# Mutating a minibinder against a capsid decoration protein

The target is the capsid decoration protein of Getseptimavirus.

Target sequence: MAIATTVYEDAHLIDLADYLASKGNRIALFYGDTRVGTVYADTTWGTSAAVTEGGVRLGRKPGSTVTINVGASVVPNGTVIDRYGVYNGTTLLRKVGLNIAAVVNDGSIAFSVDVTPVIKVGPKA

Starting binder: DKKYFFDFKKGTSIVEIEISGRTYYLVAIPDDDSGRYLLVIYNENGKIVLQLSSKDEKLAERAARKIVRYIEEKNKLKFILNLD

Predicted structure:
Amino acid sequence: MAIATTVYEDAHLIDLADYLASKGNRIALFYGDTRVGTVYADTTWGTSAAVTEGGVRLGRKPGSTVTINVGASVVPNGTVIDRYGVYNGTTLLRKVGLNIAAVVNDGSIAFSVDVTPVIKVGPKA
Amino acid sequence: DKKYFFDFKKGTSIVEIEISGRTYYLVAIPDDDSGRYLLVIYNENGKIVLQLSSKDEKLAERAARKIVRYIEEKNKLKFILNLD
């Protein structure tokens, strides 16, 4: 017996993506549930659209690419940066998995990180 | 960009990079055990200083090319952790 799934109309998905974007645009880095220092950069949210990913219709809103500067010794050696966080000021709204993870084997070296954040919202497939 | 050719399926690619008078090696490695594509940066003594990984081969390749270009232009380390 097939069970019908929830289908959101495109305009509704776009409104949801726009709502999430309206709540904050500050991008920070994470290793697991721990934030990387106090560094951040503020994205500018772009144009929202409904898209199909993995057979599921989603609202998608990309942000402008931001550069986050990570100073020397901000994280311990062996730190695995695997998420970015979205903030409203000091309030964490969500953590999002990075599609490229970084292992900081030598944390004594300063480096810069580019992140292009993306809002994706919709029913579970 | 043929100057910075990264091909994870044909084997390891090595790019020698100089940052502020120090030599680094950027190596593209497919990791069959994890199913990930690694971009490993070694210092001149052969010690790993940073690694990037992704399950998406094309994404890892694009990131590698952008990282090398940035290093050559700005003489600084820059990594790309979320590429659209």

All structures and outcomes here come from computational prediction, and real binding may differ.

## S53I

Where does the S53I mutant land relative to the incumbent, our starting binder?

Result: On par in predicted binding, so the incumbent stays. Binder strand position 53 keeps its backbone hydrogen bond to target Ala101, and isoleucine adds packing on target Val103. Losses elsewhere, including binder Leu77's backbone bond to target Ser112, may cancel the benefit.

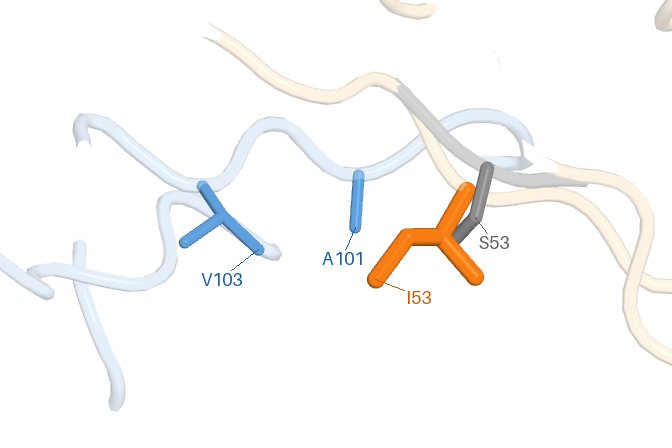
S53I beside target Ala101 and Val103, with the old side chain gray, the new one orange and target residues blue. Dashes in these pictures mark polar contacts in a single prediction; the discussion ignores those that don't recur across predictions.

## L50K

In which direction does L50K push predicted binding?

Result: Sharply downward. The binder's Leu50, on the same strand, rests against target Val104, whereas the lysine mutant cannot be placed reliably. A charge is probably unwelcome against this nonpolar surface.

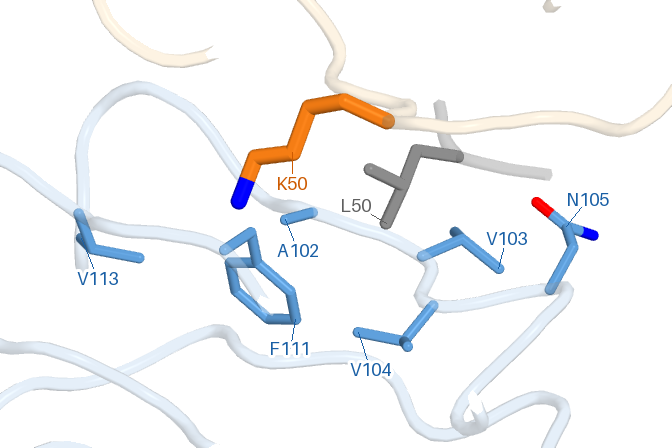
L50K overlaid on the incumbent's pose, near target Val104, Phe111 and Val113.

## F79L

Gain, loss or no change from F79L?

Result: A predicted gain, making this the new incumbent. On another binder strand, leucine preserves phenylalanine's packing on target Phe111 and backbone bonds to Ser112 and Asp114, while also reaching Val113. The smaller, more flexible side chain may nestle in better.

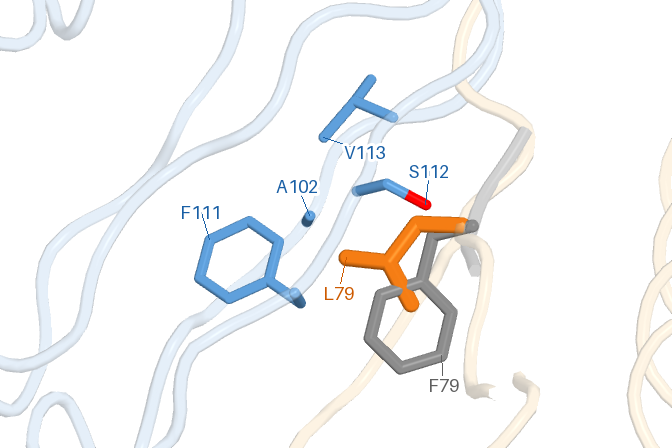
F79L among target Ala102, Phe111, Ser112 and Val113.

## L81F

Would swapping the incumbent for the L81F mutant improve predicted binding?

Result: No, it is a setback. The binder's loop residue Leu81 fills a hydrophobic pocket of target Ile81, Leu98, Ile100, Ala102 and Val113. Phenylalanine touches the same residues but loses the backbone bond to Ile100, suggesting that its bulk displaces the loop.

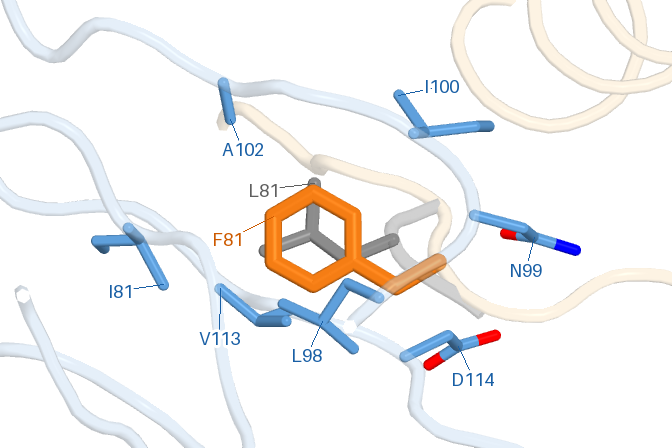
L81F with target Ile81, Leu98, Ile100, Ala102 and Val113.

## D84A

Where does D84A land relative to the incumbent?

Result: Below it, in the prediction. The binder's terminal Asp84 forms a salt bridge with target Arg60 and packs against Thr116. Alanine only grazes them, and its methyl group offers the arginine no polar partner.

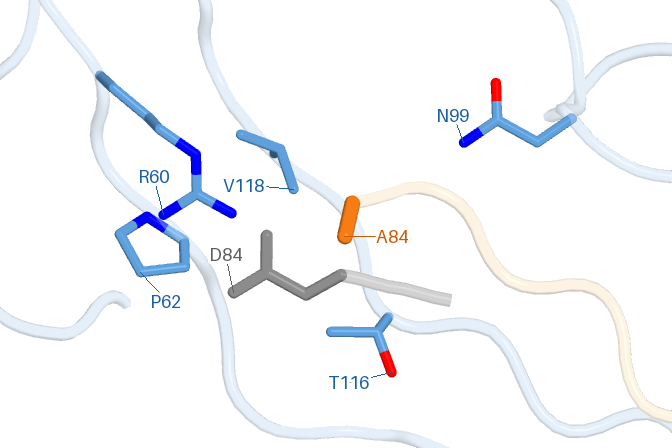
D84A near target Arg60, Thr116 and Val118.

## L77G and L83I

Which way do L77G and L83I together move computed binding?

Result: Steeply downward, with no dependable bound structure. In the incumbent's loops, Leu77 brushes target Phe111 and Ser112, and Leu83's backbone bonds to target Asn99. Glycine could loosen one loop or isoleucine strain the other; their effects cannot be separated.

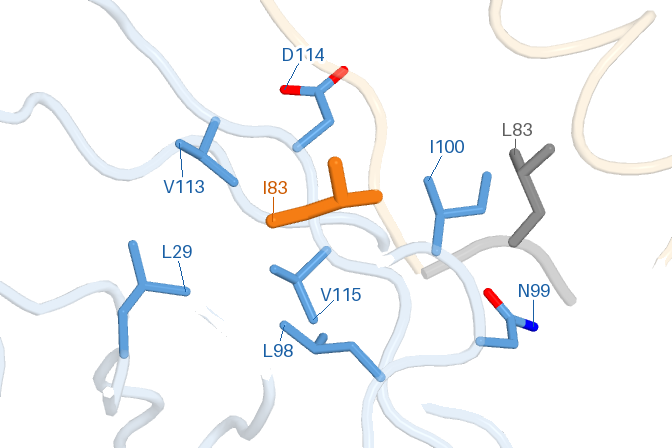
L83I from the double mutant, overlaid on the incumbent's pose near target Leu98, Asn99 and Ile100.

## S53I with Leu79 in place

Gain, loss or no change from S53I in this background?

Result: A modelled gain, and the mutation is carried forward. The backbone bond to target Ala101 persists, and neighbouring binder Leu52 gains packing on target Ile100. Isoleucine favours strand conformations and may steady this segment. Evidently, a mutation's predicted value can depend on its background.

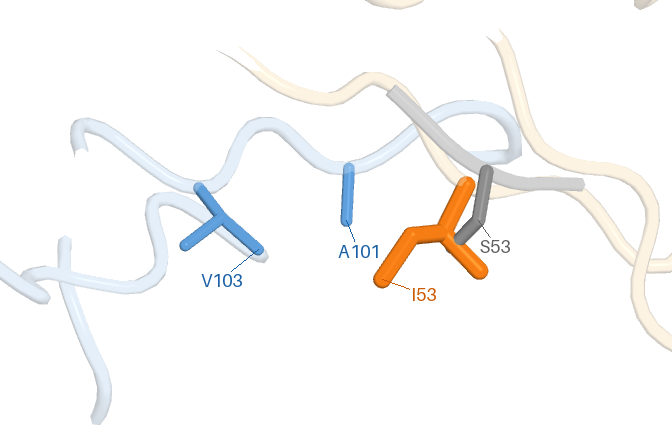
S53I beside target Ala101 and Val103.

## S54N and L83Y

Would adopting S54N and L83Y improve on the incumbent?

Result: No, a large setback is predicted. Asparagine still packs on target Ile100 but loses binder Ser54's hydrogen bond to the backbone of target Asn99. The binder's backbone bond from position 83 to Asn99 also goes, as does its Leu59 contact there. Releasing Asn99 probably matters, though either mutation could be responsible.

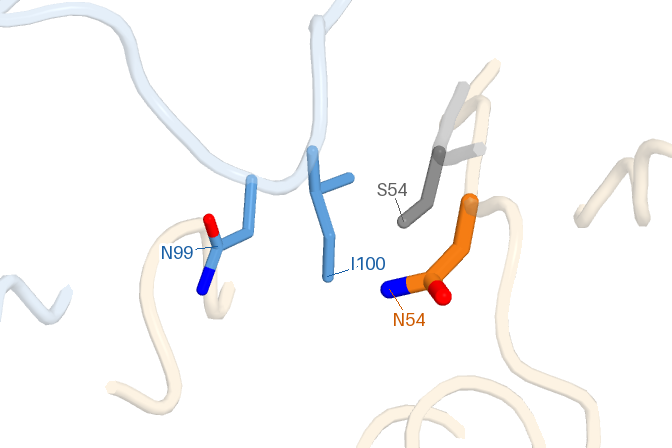
S54N from the double mutant, beside target Asn99 and Ile100.

## N82H

Where does N82H stand against the incumbent?

Result: Above it in predicted binding, so it takes over. In the binder's final loop, histidine retains asparagine's packing on target Leu98 and Val115 and its backbone pairing with Thr116, and adds packing on Tyr84 and Asn99. The ring plausibly covers more surface while remaining able to form hydrogen bonds.

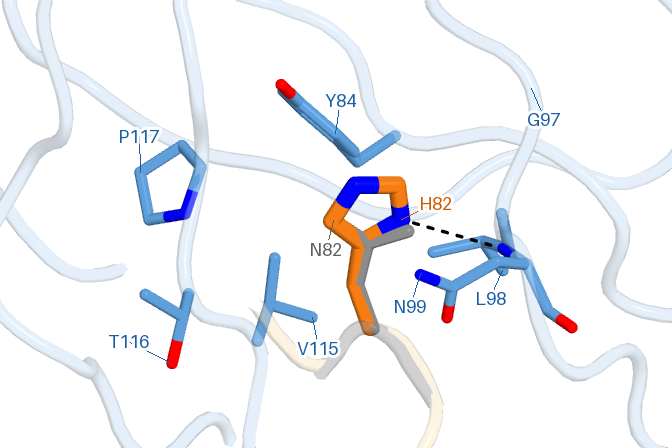
N82H among target Tyr84, Leu98, Asn99, Val115 and Thr116.

## L79F

In which direction does the reversion L79F push expected binding?

Result: Far downward. Both side chains pack on target Phe111, with the same backbone bonds, although binder Val49 loses touch with target Asp106. The contacts do little to explain so large a drop, but leucine is again preferred.

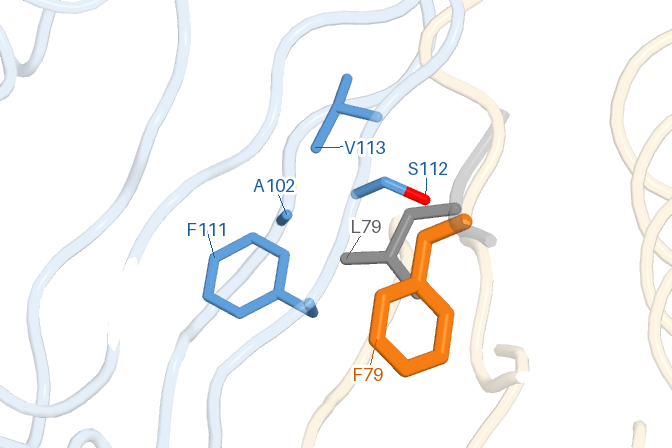
L79F beside target Phe111, Ser112 and Val113.

## L77F and D84N

Gain, loss or no change from L77F with D84N?

Result: A computed gain, and both mutations join the incumbent. Where binder Leu77 made only glancing contact, phenylalanine packs on target Ile109 and Phe111 and forms a backbone bond with Ser112. Binder Asn84 trades the salt bridge to target Arg60 for a hydrogen bond. Both changes are chemically reasonable, but neither is tested alone.

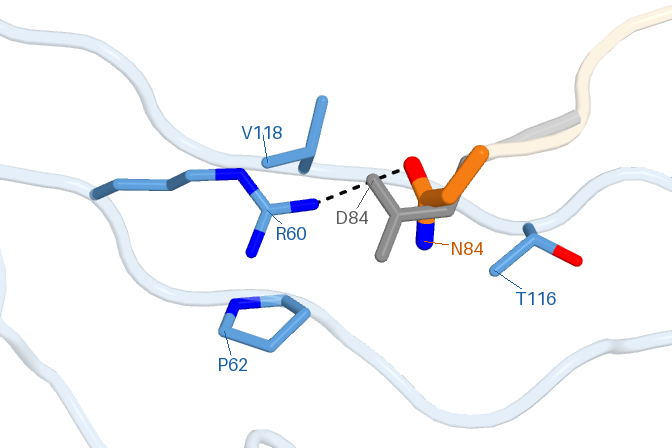
D84N from the double mutant, near target Arg60, Thr116 and Val118.

## V49A

Would replacing the incumbent with V49A help?

Result: No, predicted binding weakens. Binder strand position 49 keeps its backbone bonds to target Asn105 and Asp106, but valine's packing on Asp106 and Ile109 disappears. Alanine seems too short to reach them.

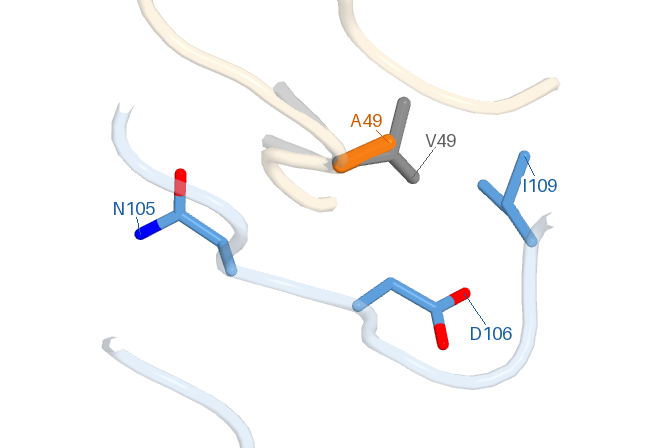
V49A beside target Asn105, Asp106 and Ile109.

## I80L

Where does I80L fall relative to the incumbent?

Result: Below it, as modelled. Either side chain at this binder strand position only skims target Ile100 and Asp114, yet adjacent binder Leu81 loses its backbone bond to target Asn99. Isoleucine may help indirectly by holding the backbone in shape.

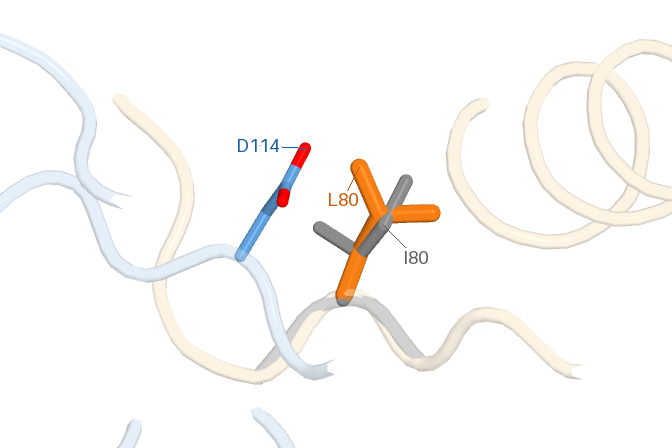
I80L beside target Asp114.

## L59H and L81M

Which way do L59H and L81M send predicted binding?

Result: Strongly downward, leaving the binder's position uncertain. In the incumbent, helix residue Leu59 leans on target Asn99, and Leu81 occupies the hydrophobic pocket. A polar histidine or a more flexible methionine could each disturb that arrangement.

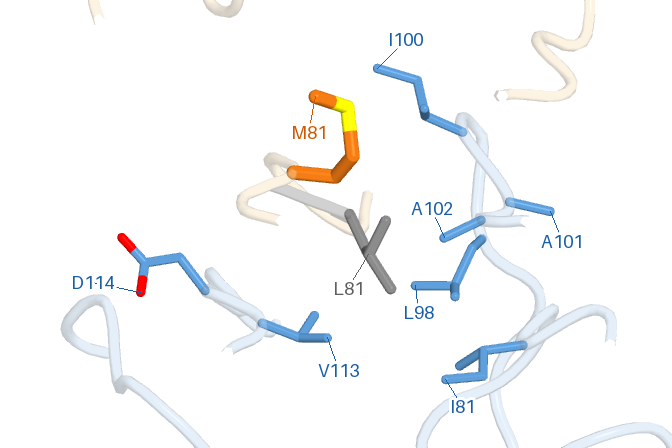
L81M from the double mutant, overlaid on the incumbent's pose near target Ile81, Leu98, Ile100 and Val113.

## L59I

Gain, loss or no change from L59I?

Result: No appreciable change is predicted, and the incumbent remains. The binder's helix residue shifts its packing from target Asn99 to Ile100, apparently exchanging one modest contact for another.

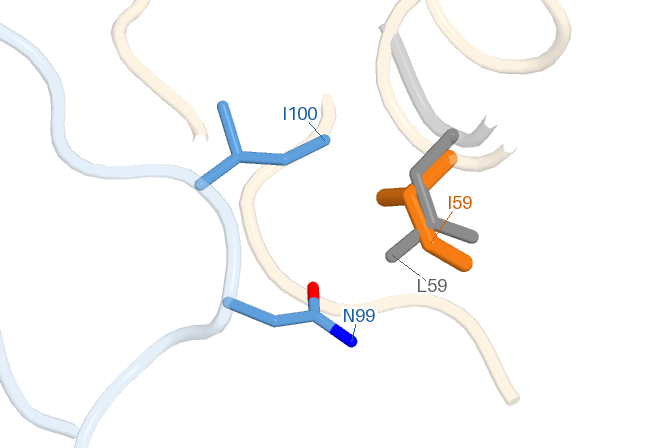
L59I beside target Asn99 and Ile100.

## V49A and L50I

Would switching to V49A plus L50I improve expected binding?

Result: No, it is a step back. Binder Ala49 again gives up packing on target Asp106 and Ile109, while binder Ile50 loses leucine's contact with target Val104. V49A is unfavourable alone, so the contribution of L50I is unclear.

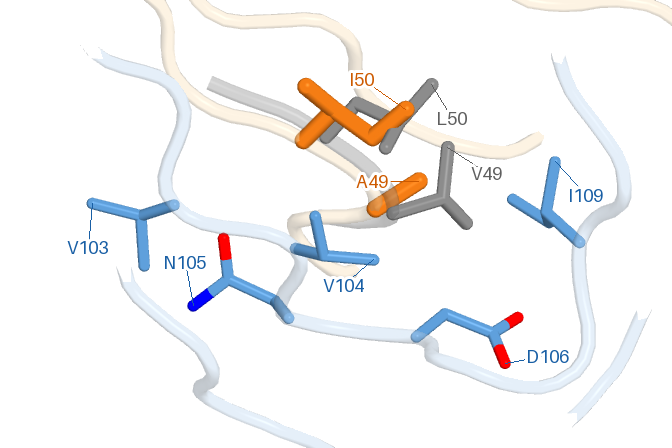
V49A and L50I near target Val104, Asn105, Asp106 and Ile109.

## Q51P

Where does Q51P land relative to the incumbent?

Result: Far below it, with no trustworthy predicted complex. Binder Gln51 pairs its backbone with target Val103, packs against it and hydrogen-bonds to Asn105. Proline lacks a backbone NH and fits strands poorly, so it likely breaks the pairing.

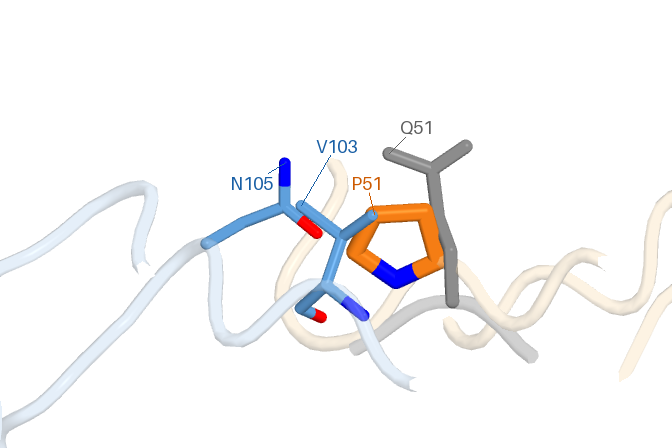
Q51P overlaid on the incumbent's pose, beside target Val103 and Asn105.

## V49Y

In which direction does V49Y push modelled binding?

Result: Sharply downward. Tyrosine keeps valine's backbone bonds and touches target Ile109, but loses packing on Asp106. Binder Phe77 also loses its contacts with target Ile109, Phe111 and Ser112, suggesting that the large ring crowds it out.

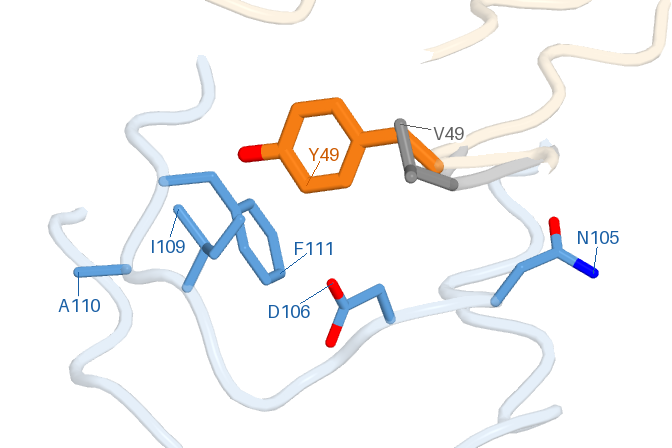
V49Y near target Asn105, Asp106, Ile109 and Phe111.

## What this target wants

The best design carries S53I, L77F, F79L, N82H and D84N, and is predicted to bind far better than the starting binder.

Final binder: DKKYFFDFKKGTSIVEIEISGRTYYLVAIPDDDSGRYLLVIYNENGKIVLQLISKDEKLAERAARKIVRYIEEKNKFKLILHLN

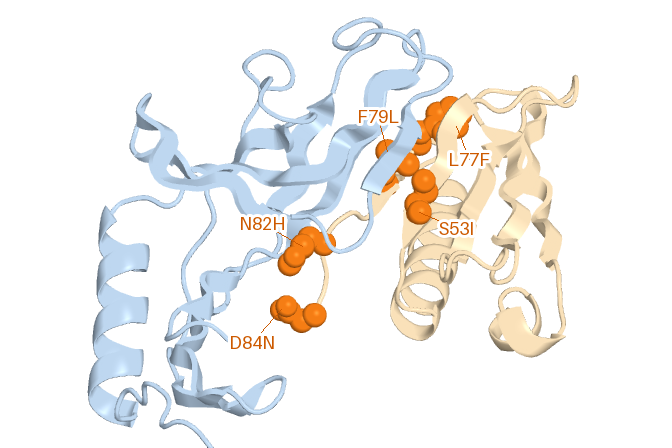
The final complex, with the target pale blue, the binder pale orange and mutated side chains as orange spheres.

The predictions favour backbone pairing along two target segments: binder residues 49 to 53 with target Ala101 to Asp106, and binder residues 77 to 82 with target Ser112 to Thr116. Isoleucine at binder positions 53 and 80 may support that geometry.

For packing, they favour medium-sized aliphatic binder residues: Val49 against target Ile109, Leu50 against Val104, Leu79 against Phe111, and Leu81 in the pocket around Leu98 and Val113. Binder position 59 accepts leucine or isoleucine.

Rings appear to suit the edges, with binder His82 against target Tyr84 and binder Phe77 against target Ile109, although Phe77 arrives only alongside Asn84. The favoured designs also keep hydrogen bonds to target Asn99 and a polar partner for target Arg60.

In the binder, the predictions argue against proline at 51, lysine at 50, alanine at 49 or 84, and aromatic bulk at 49, 79 or 81.